A protein surface that mixes exposed hydrophobic groups with charged ones poses a double problem: a binder must cover the former, which gain from leaving water, without stranding the latter, which pay for it. The site considered here, on the bacterial small ribosomal subunit protein uS9, spread such a mixture across strands, loops and a helical region. The binder was a nanobody, changed in steps, each made on the best design so far, called the parent. All structures and binding effects described here were predicted, and none was measured.

Target sequence: MADRIYATGRRKESTARVWITPGTGEVSINGRNLEEYFDRETLRMQAMMPFDVTDTRGQFDVYATIAGGGIAGQAGALRHGIARALSDFDTDKMRPKLKAAGFLTRDPRMVERKKYGKHKARKSTQFSKR

Starting nanobody: EVQLLESGGGEVQPGGSLRLSCAASGFSLRFVEMSWYRQAPGKQREWVSTITNRGSTDYAESVKGRFTISRDNAKNTLYLQMSSLRAEDTAVYYCATKLLHLSFREPHETEYWGQGTLVTVKP

In silico complex, binder last:
């Protein structure tokens, strides 16, 4: 059975629940493909930036549900969730690039700055096994 | 479109060597588990070797020490180096993988196989 990794992402009032698995680059957001959900290229590029900095474009499938906020905040929430999922997928090789790009921290302007709970990966590894 | 294309088969004398290649397209093999299988005429397809997404390798007992699985992520290609070949290694060799698809109502795995490449070890 192939592995999948779950993470959440947040930006302003938007929350994204994100699953990734190695795949062909397919993206589903609230039941729509990437172009249907984000009709502006700049938002699509923003959401997918974690794959750019890790040089993994087209190499993972993404399934996500997003709620709250406006469409630009949702693109940021998705970016944050993808970055956290990629970091958990391969901490040694991906996390440094994602951290250097600033994609692992949420923007504090619209969310609680001191949310305790450490925001670390909630499950560590090999849940999707194989 | 996902495709796997094997090459490198042929005829070889007992004790000889061959290197099989499996070119992958439509996905990157660097993050998935890749495997070799073989099927001799009239027999069931059997597992030969696997390389995991992290590079760990495993082998069927019948080929340990003689076969080496590897990959070149830059070329998106899987390899099987075969040495000390024996008559019982004669078979069609296939590369294979599974991908998990998340974009439908529920996740499912799909198996992808190449068309195979024939290895014949002469008597």

Residues are numbered sequentially along each chain, without an antibody numbering scheme. In the starting model, the binder's CDR1 loop set Phe31 against target Pro22, Phe60, Phe89 and Met94, while binder Val32 also met Pro22. From CDR3, Leu100 rested on target Ala2 and Thr21, Leu102 covered target Trp19, Ile20, Thr21 and Tyr63, and Glu109 hydrogen-bonded to the backbone of target Met1 and Ala2.

The first step, Leu100→His, replaced the CDR3 leucine lying against target Ala2 and Thr21. The mutant was predicted to bind more loosely than the parent, which was kept. No reliable model of the complex emerged, so the new contacts were unknown. Histidine is flatter and more polar than leucine, and may have been a poor partner for the methyl groups of those target residues.

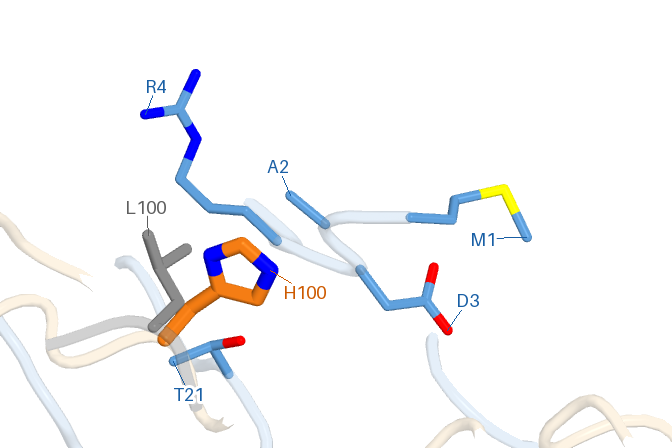
Binder mutation Leu100→His, with the old side chain in gray, the new one in orange, and target Met1 to Arg4 and Thr21 in blue. Dashes in these pictures mark polar contacts in a single prediction; the description keeps to bonds found in a majority of the models.

The second step combined Phe27→Gly + Leu100→Tyr. In CDR1, Phe27 had only grazed target Gly23, while Leu100 had its contacts with target Ala2 and Thr21. Predicted binding weakened relative to the parent, and the pair was dropped. The binder could not be placed with confidence. Glycine might have loosened CDR1, or tyrosine might have fitted badly in the leucine's space, but the two effects could not be separated.

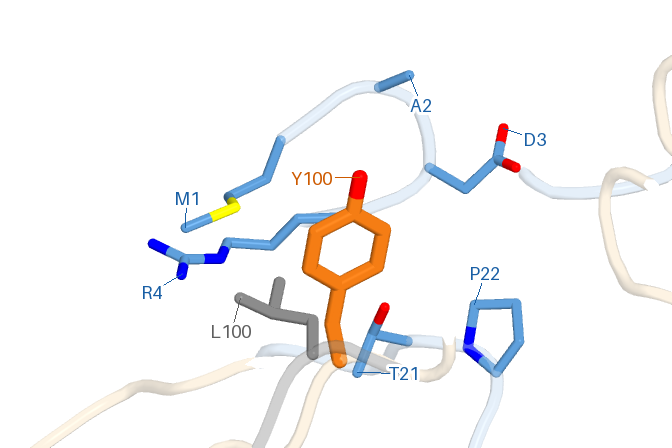
Binder mutation Leu100→Tyr, shown with target Met1 to Arg4, Thr21 and Pro22.

Next came Arg30→Leu, at a CDR1 position that had no stable contact with the target. Given this mutation, the binder was expected to bind worse, so arginine stayed. The mutant's placement was uncertain, and the parent's contacts did not explain the loss.

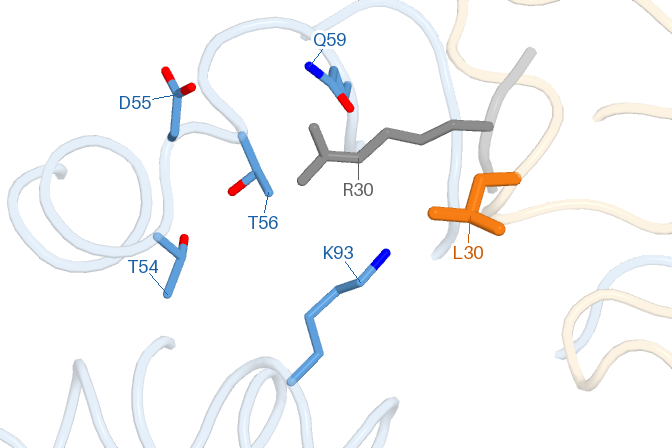
Binder mutation Arg30→Leu, shown with target Thr54, Asp55, Thr56, Gln59 and Lys93.

Leu100→Lys returned to the CDR3 position beside target Ala2 and Thr21. The computed result was a looser complex than the parent's, and the mutation was discarded. There was no dependable structure to inspect. Histidine and lysine had now each fared worse than leucine as single mutations, suggesting that this spot suited a nonpolar side chain, which costs little to take out of water.

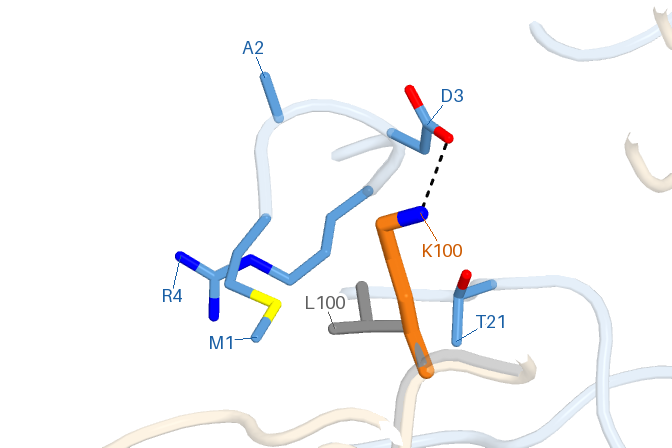
Binder mutation Leu100→Lys beside target Met1 to Arg4 and Thr21.

One position along CDR3, His101→Lys replaced a residue in faint contact with target Glu26 and Asp61. Predicted binding was essentially unchanged, and the parent stood. The lysine did form a salt bridge with target Glu26. An ion pair must repay the cost of stripping water from both charges, and this one may simply have broken even.

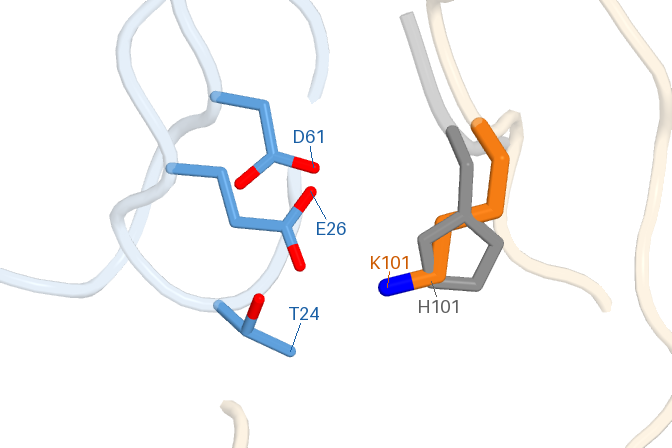
Binder mutation His101→Lys with target Thr24, Glu26 and Asp61.

The sixth step, Asn53→Arg, fell in CDR2, where the asparagine had made no lasting contact with the target. With arginine there, the binder was expected to bind better, and this design became the parent. Arg53 lay against target Asp3 and Phe89, forming a salt bridge with the former and a hydrogen bond to the backbone of the latter. Elsewhere, binder Leu102 gained a contact with target Arg4. Arginine's length probably let it cross a gap that asparagine could not, bringing a positive, hydrogen-donating group to suitable partners.

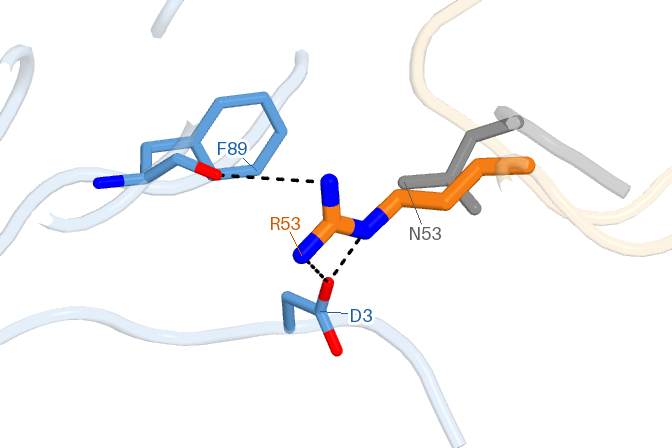
Binder mutation Asn53→Arg with target Asp3 and Phe89.

Pro107→Tyr altered a CDR3 proline that had only brushed target Arg4. The mutant was predicted to hold the target less tightly than the new parent and was set aside. Tyrosine made fuller contact with Arg4, so the contacts alone did not account for the result. Proline restricts the backbone, and one possibility was that the loop had depended on that restraint.

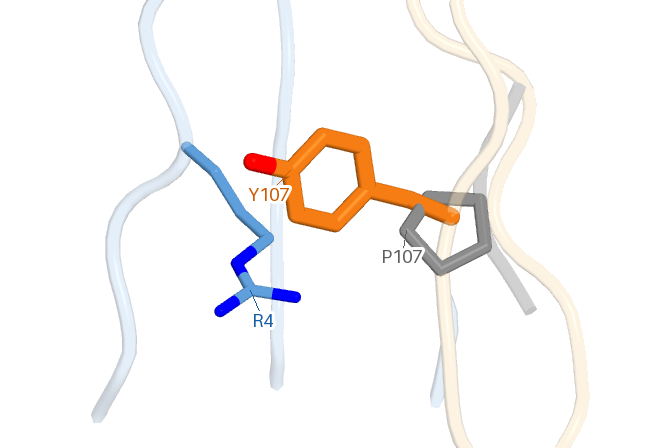
Binder mutation Pro107→Tyr beside target Arg4.

Leu102→Phe enlarged a CDR3 residue that by now touched target Arg4, Trp19, Ile20, Thr21, Val62 and Tyr63. Computed binding remained about level with the parent, and leucine was retained. Phenylalanine kept these neighbors and also reached target Asp61. This face of the strands apparently accepted either an aliphatic or an aromatic group, with leucine already covering the part that mattered.

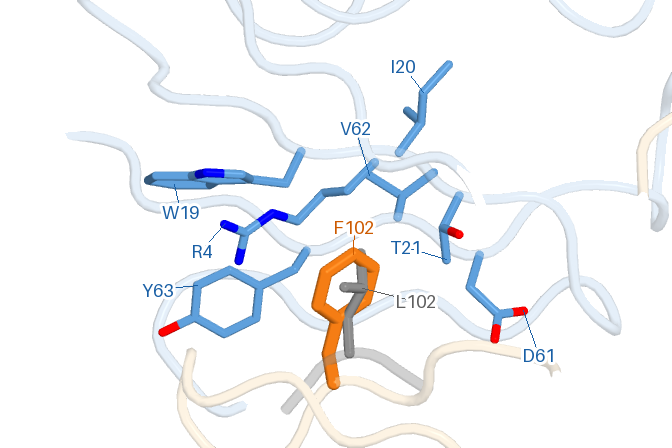
Binder mutation Leu102→Phe among target Arg4, Trp19 to Thr21, and Asp61 to Tyr63.

Glu33→Asp shortened an acidic CDR1 side chain that had no persistent partner on the target. So changed, the binder was expected to bind much as before, and the parent was kept. Aspartate found no partner either, as seemed reasonable for a mutation that preserved the charge at an unengaged position.

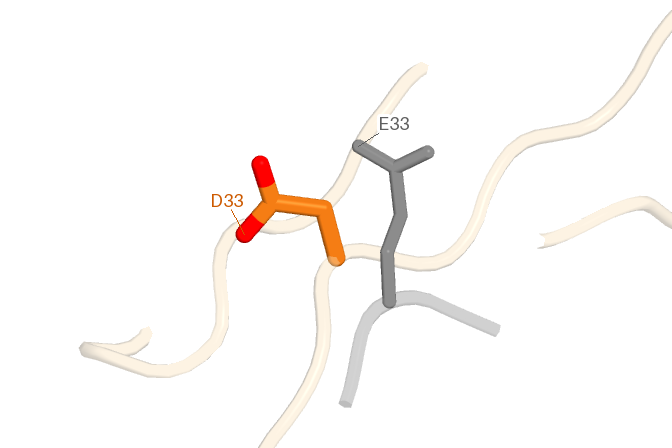
Binder mutation Glu33→Asp, with no target residue near enough to be drawn.

In the tenth step, Ser28→Ala removed the hydroxyl from a CDR1 serine that had touched target Gln59 and hydrogen-bonded to it. The prediction was a tighter complex than the parent's, and Ala28 was carried forward alongside Arg53. Alanine still rested against Gln59, without the hydrogen bond. Surface hydrogen bonds compete with water, so this one may have been worth little, and a plain methyl group may have been easier to bury or better for the loop's shape. The contacts did not settle the matter.

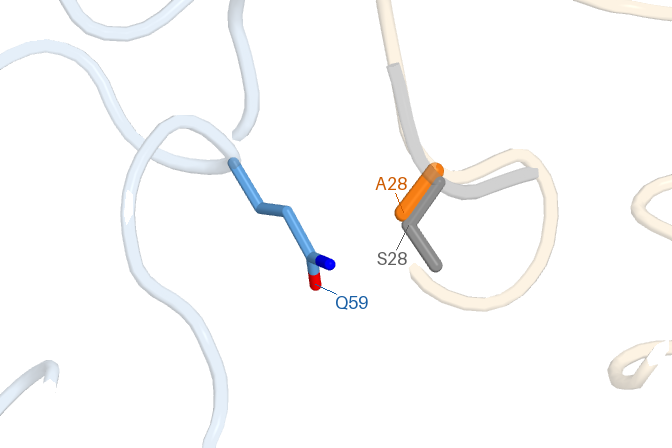
Binder mutation Ser28→Ala beside target Gln59.

The following step paired Phe31→Trp + Ser103→Arg. In CDR1, Phe31 had sat among target Pro22, Thr56, Gln59, Phe60, Phe89 and Met94, whereas Ser103 in CDR3 had scarcely reached target Tyr63. Predicted binding improved relative to the parent, and both mutations were adopted.

Trp31 gave up target Thr56, kept the other neighbors, added target Asp90 and Lys93, and hydrogen-bonded to Gln59. Arg103 only skimmed target Ser28 and Tyr63. Meanwhile, binder Arg53 gained a salt bridge with target Asp90, and binder Arg30 lost a hydrogen bond that it had made to target Gln59 in the parent. Tryptophan offers a broad ring system and a hydrogen-bond donor, a plausible match for a hydrophobic patch with a polar rim. Neither mutation was tried alone, however, so the credit belonged to the pair.

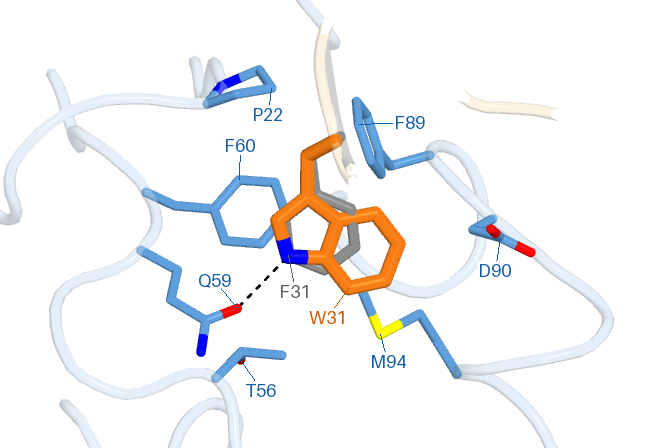
Binder mutation Phe31→Trp among target Pro22, Thr56, Gln59, Phe60, Phe89, Asp90 and Met94.

Leu102→Phe was then made on this parent, in which the CDR3 leucine contacted target Arg4, Trp19, Ile20, Thr21, Asp61 and Tyr63. Given phenylalanine, the binder was expected to bind about equally well, so leucine again remained. The ring preserved those contacts and added target Val62. The same outcome in two backgrounds supported the inference that extra bulk here was tolerated but brought no benefit.

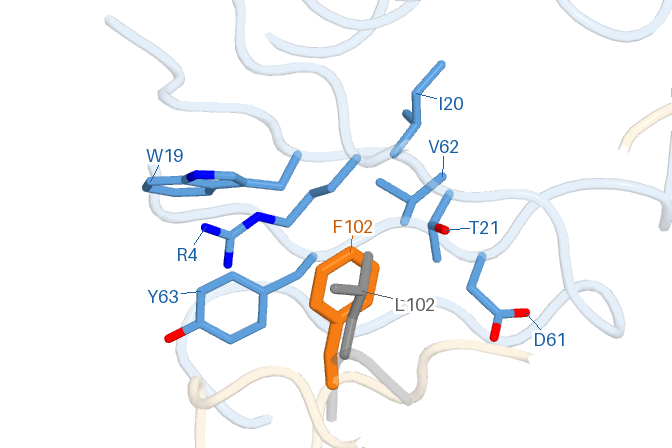
Binder mutation Leu102→Phe with target Arg4, Trp19, Ile20, Thr21, Asp61, Val62 and Tyr63.

Glu33→Asp also recurred, with the CDR1 glutamate now in marginal contact with target Met1. The mutant was predicted to be on a par with the parent and was not taken up. Aspartate lay against Met1 and hydrogen-bonded to its backbone, while binder Arg53 lost its salt bridge with target Asp90. The gain and loss may have cancelled, or each may have been small.

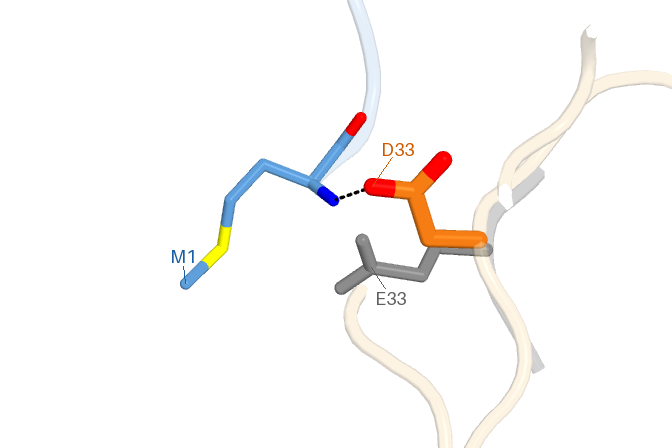
Binder mutation Glu33→Asp beside target Met1.

Arg53→Leu replaced the CDR2 arginine that formed salt bridges with target Asp3 and Asp90, leaned on target Phe89 and hydrogen-bonded to its backbone. Computed binding weakened sharply relative to the parent, and arginine was kept. Leucine preserved only the nonpolar contact with Phe89. The size of the loss suggested that much of arginine's value lay in its charged end.

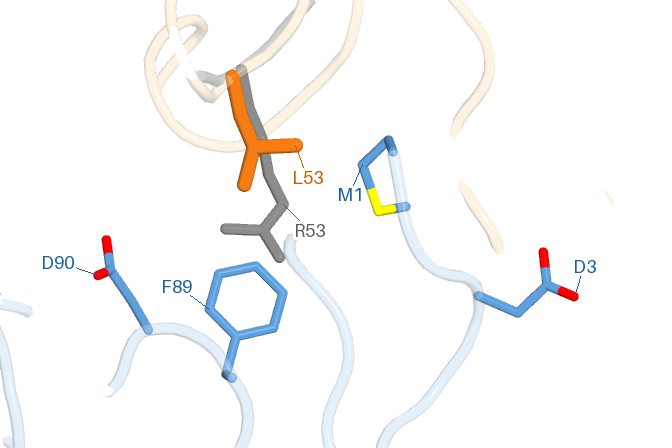
Binder mutation Arg53→Leu with target Met1, Asp3, Phe89 and Asp90.

Arg53→Tyr put an aromatic side chain in place of the same arginine, with its links to target Asp3, Asp90 and Phe89. With tyrosine, the binder was expected to bind far worse, and the parent stood. Tyr53 retained both the contact with Phe89 and the hydrogen bond to its backbone, but could form no salt bridge. Binder Arg103 also settled against target Glu26, and binder Leu102 lost touch with target Arg4. Read together with the leucine result, this pointed to charge pairing as the likely key at position 53, since the backbone hydrogen bond had not been enough.

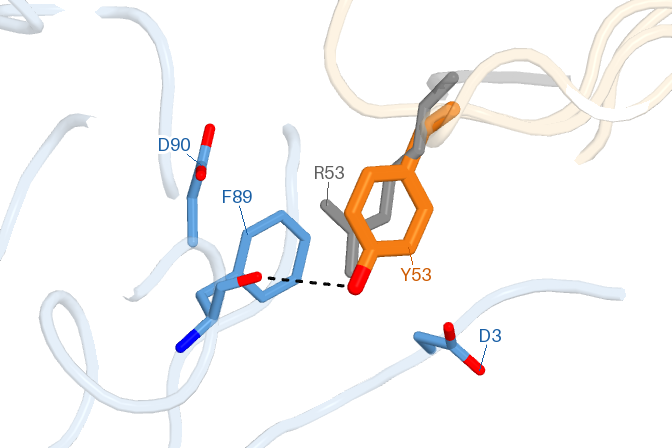
Binder mutation Arg53→Tyr with target Asp3, Phe89 and Asp90.

Arg30→Gly removed a CDR1 side chain whose positive charge lay near that of target Lys93. Predicted affinity was comparable to the parent's, so Arg30 stayed. Glycine made no consistent contact with the target. Any repulsion may have been weak, or its relief offset by a more flexible backbone. The contacts did not show why glycine was tolerated here when leucine had not been in the starting design.

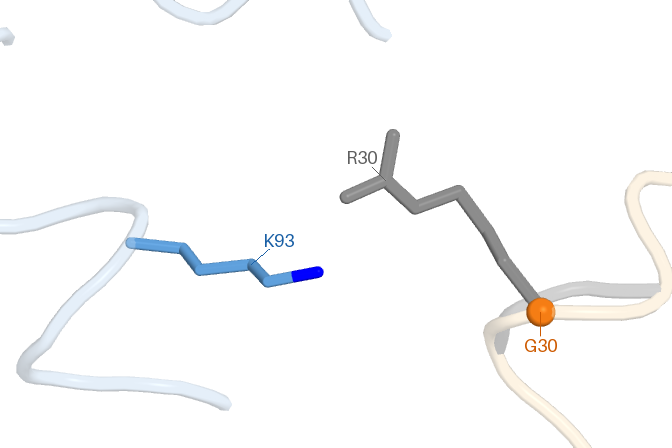
Binder mutation Arg30→Gly near target Lys93.

Trp31→Met + Arg54→Ala changed CDR1 and CDR2 together. Trp31 had contacted target Pro22, Gln59, Phe60, Phe89, Asp90, Lys93 and Met94, with a hydrogen bond to Gln59, while Arg54 had lightly touched target Phe89 and Asp90. Predicted binding fell far below that of the parent, and the pair was rejected. No trustworthy arrangement of the complex was obtained. A slender, flexible methionine would plausibly cover this patch less well than tryptophan, although the loss of Arg54 could also have contributed.

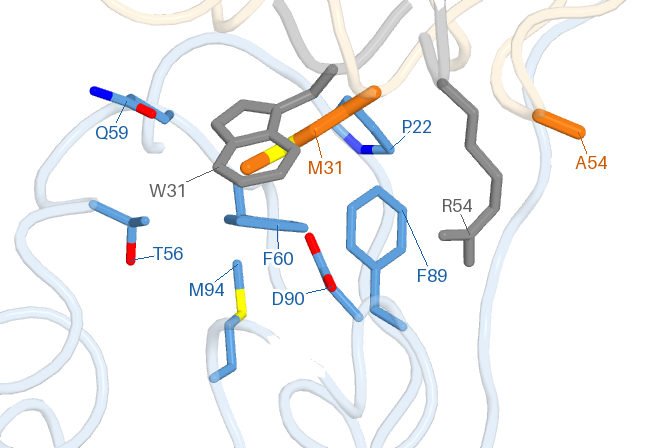
Binder mutations Trp31→Met + Arg54→Ala with target Pro22, Thr56, Gln59, Phe60, Phe89, Asp90 and Met94.

The best design overall therefore carried Ser28→Ala + Phe31→Trp + Asn53→Arg + Ser103→Arg. It was predicted to bind far better than the starting nanobody, with moderate confidence in the modelled interface.

Final nanobody: EVQLLESGGGEVQPGGSLRLSCAASGFALRWVEMSWYRQAPGKQREWVSTITRRGSTDYAESVKGRFTISRDNAKNTLYLQMSSLRAEDTAVYYCATKLLHLRFREPHETEYWGQGTLVTVKP

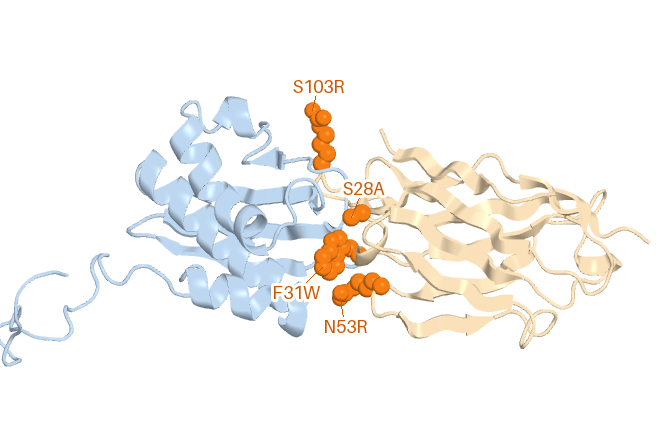
The whole final complex, with the target in pale blue, the binder in pale orange, and side chains that differ from the start as orange spheres.

Against this target, the predictions favored an interface carried by binder positions 31, 53, 100 and 102. Position 31 called for a large aromatic group over target Pro22, Phe60, Phe89 and Met94, supported by binder Val32; the best design used tryptophan, although it arrived together with Arg103. Position 53 called for a long, positive side chain, with arginine reaching target Asp3 and Asp90. Leucine was the best residue tried at position 100, beside target Thr21, and either leucine or phenylalanine served at position 102, over target Trp19 and Tyr63. At position 28, next to target Gln59, alanine was preferred to serine.

The predictions argued against leucine or tyrosine at binder position 53, histidine or lysine at 100, leucine at 30, tyrosine in place of Pro107, and giving up Trp31 and Arg54 together. Added contacts at positions 33, 101 and 102 brought no computed gain. What they favored was nonpolar cover for the target's hydrophobic patches, joined to a positive charge placed between its Asp3 and Asp90.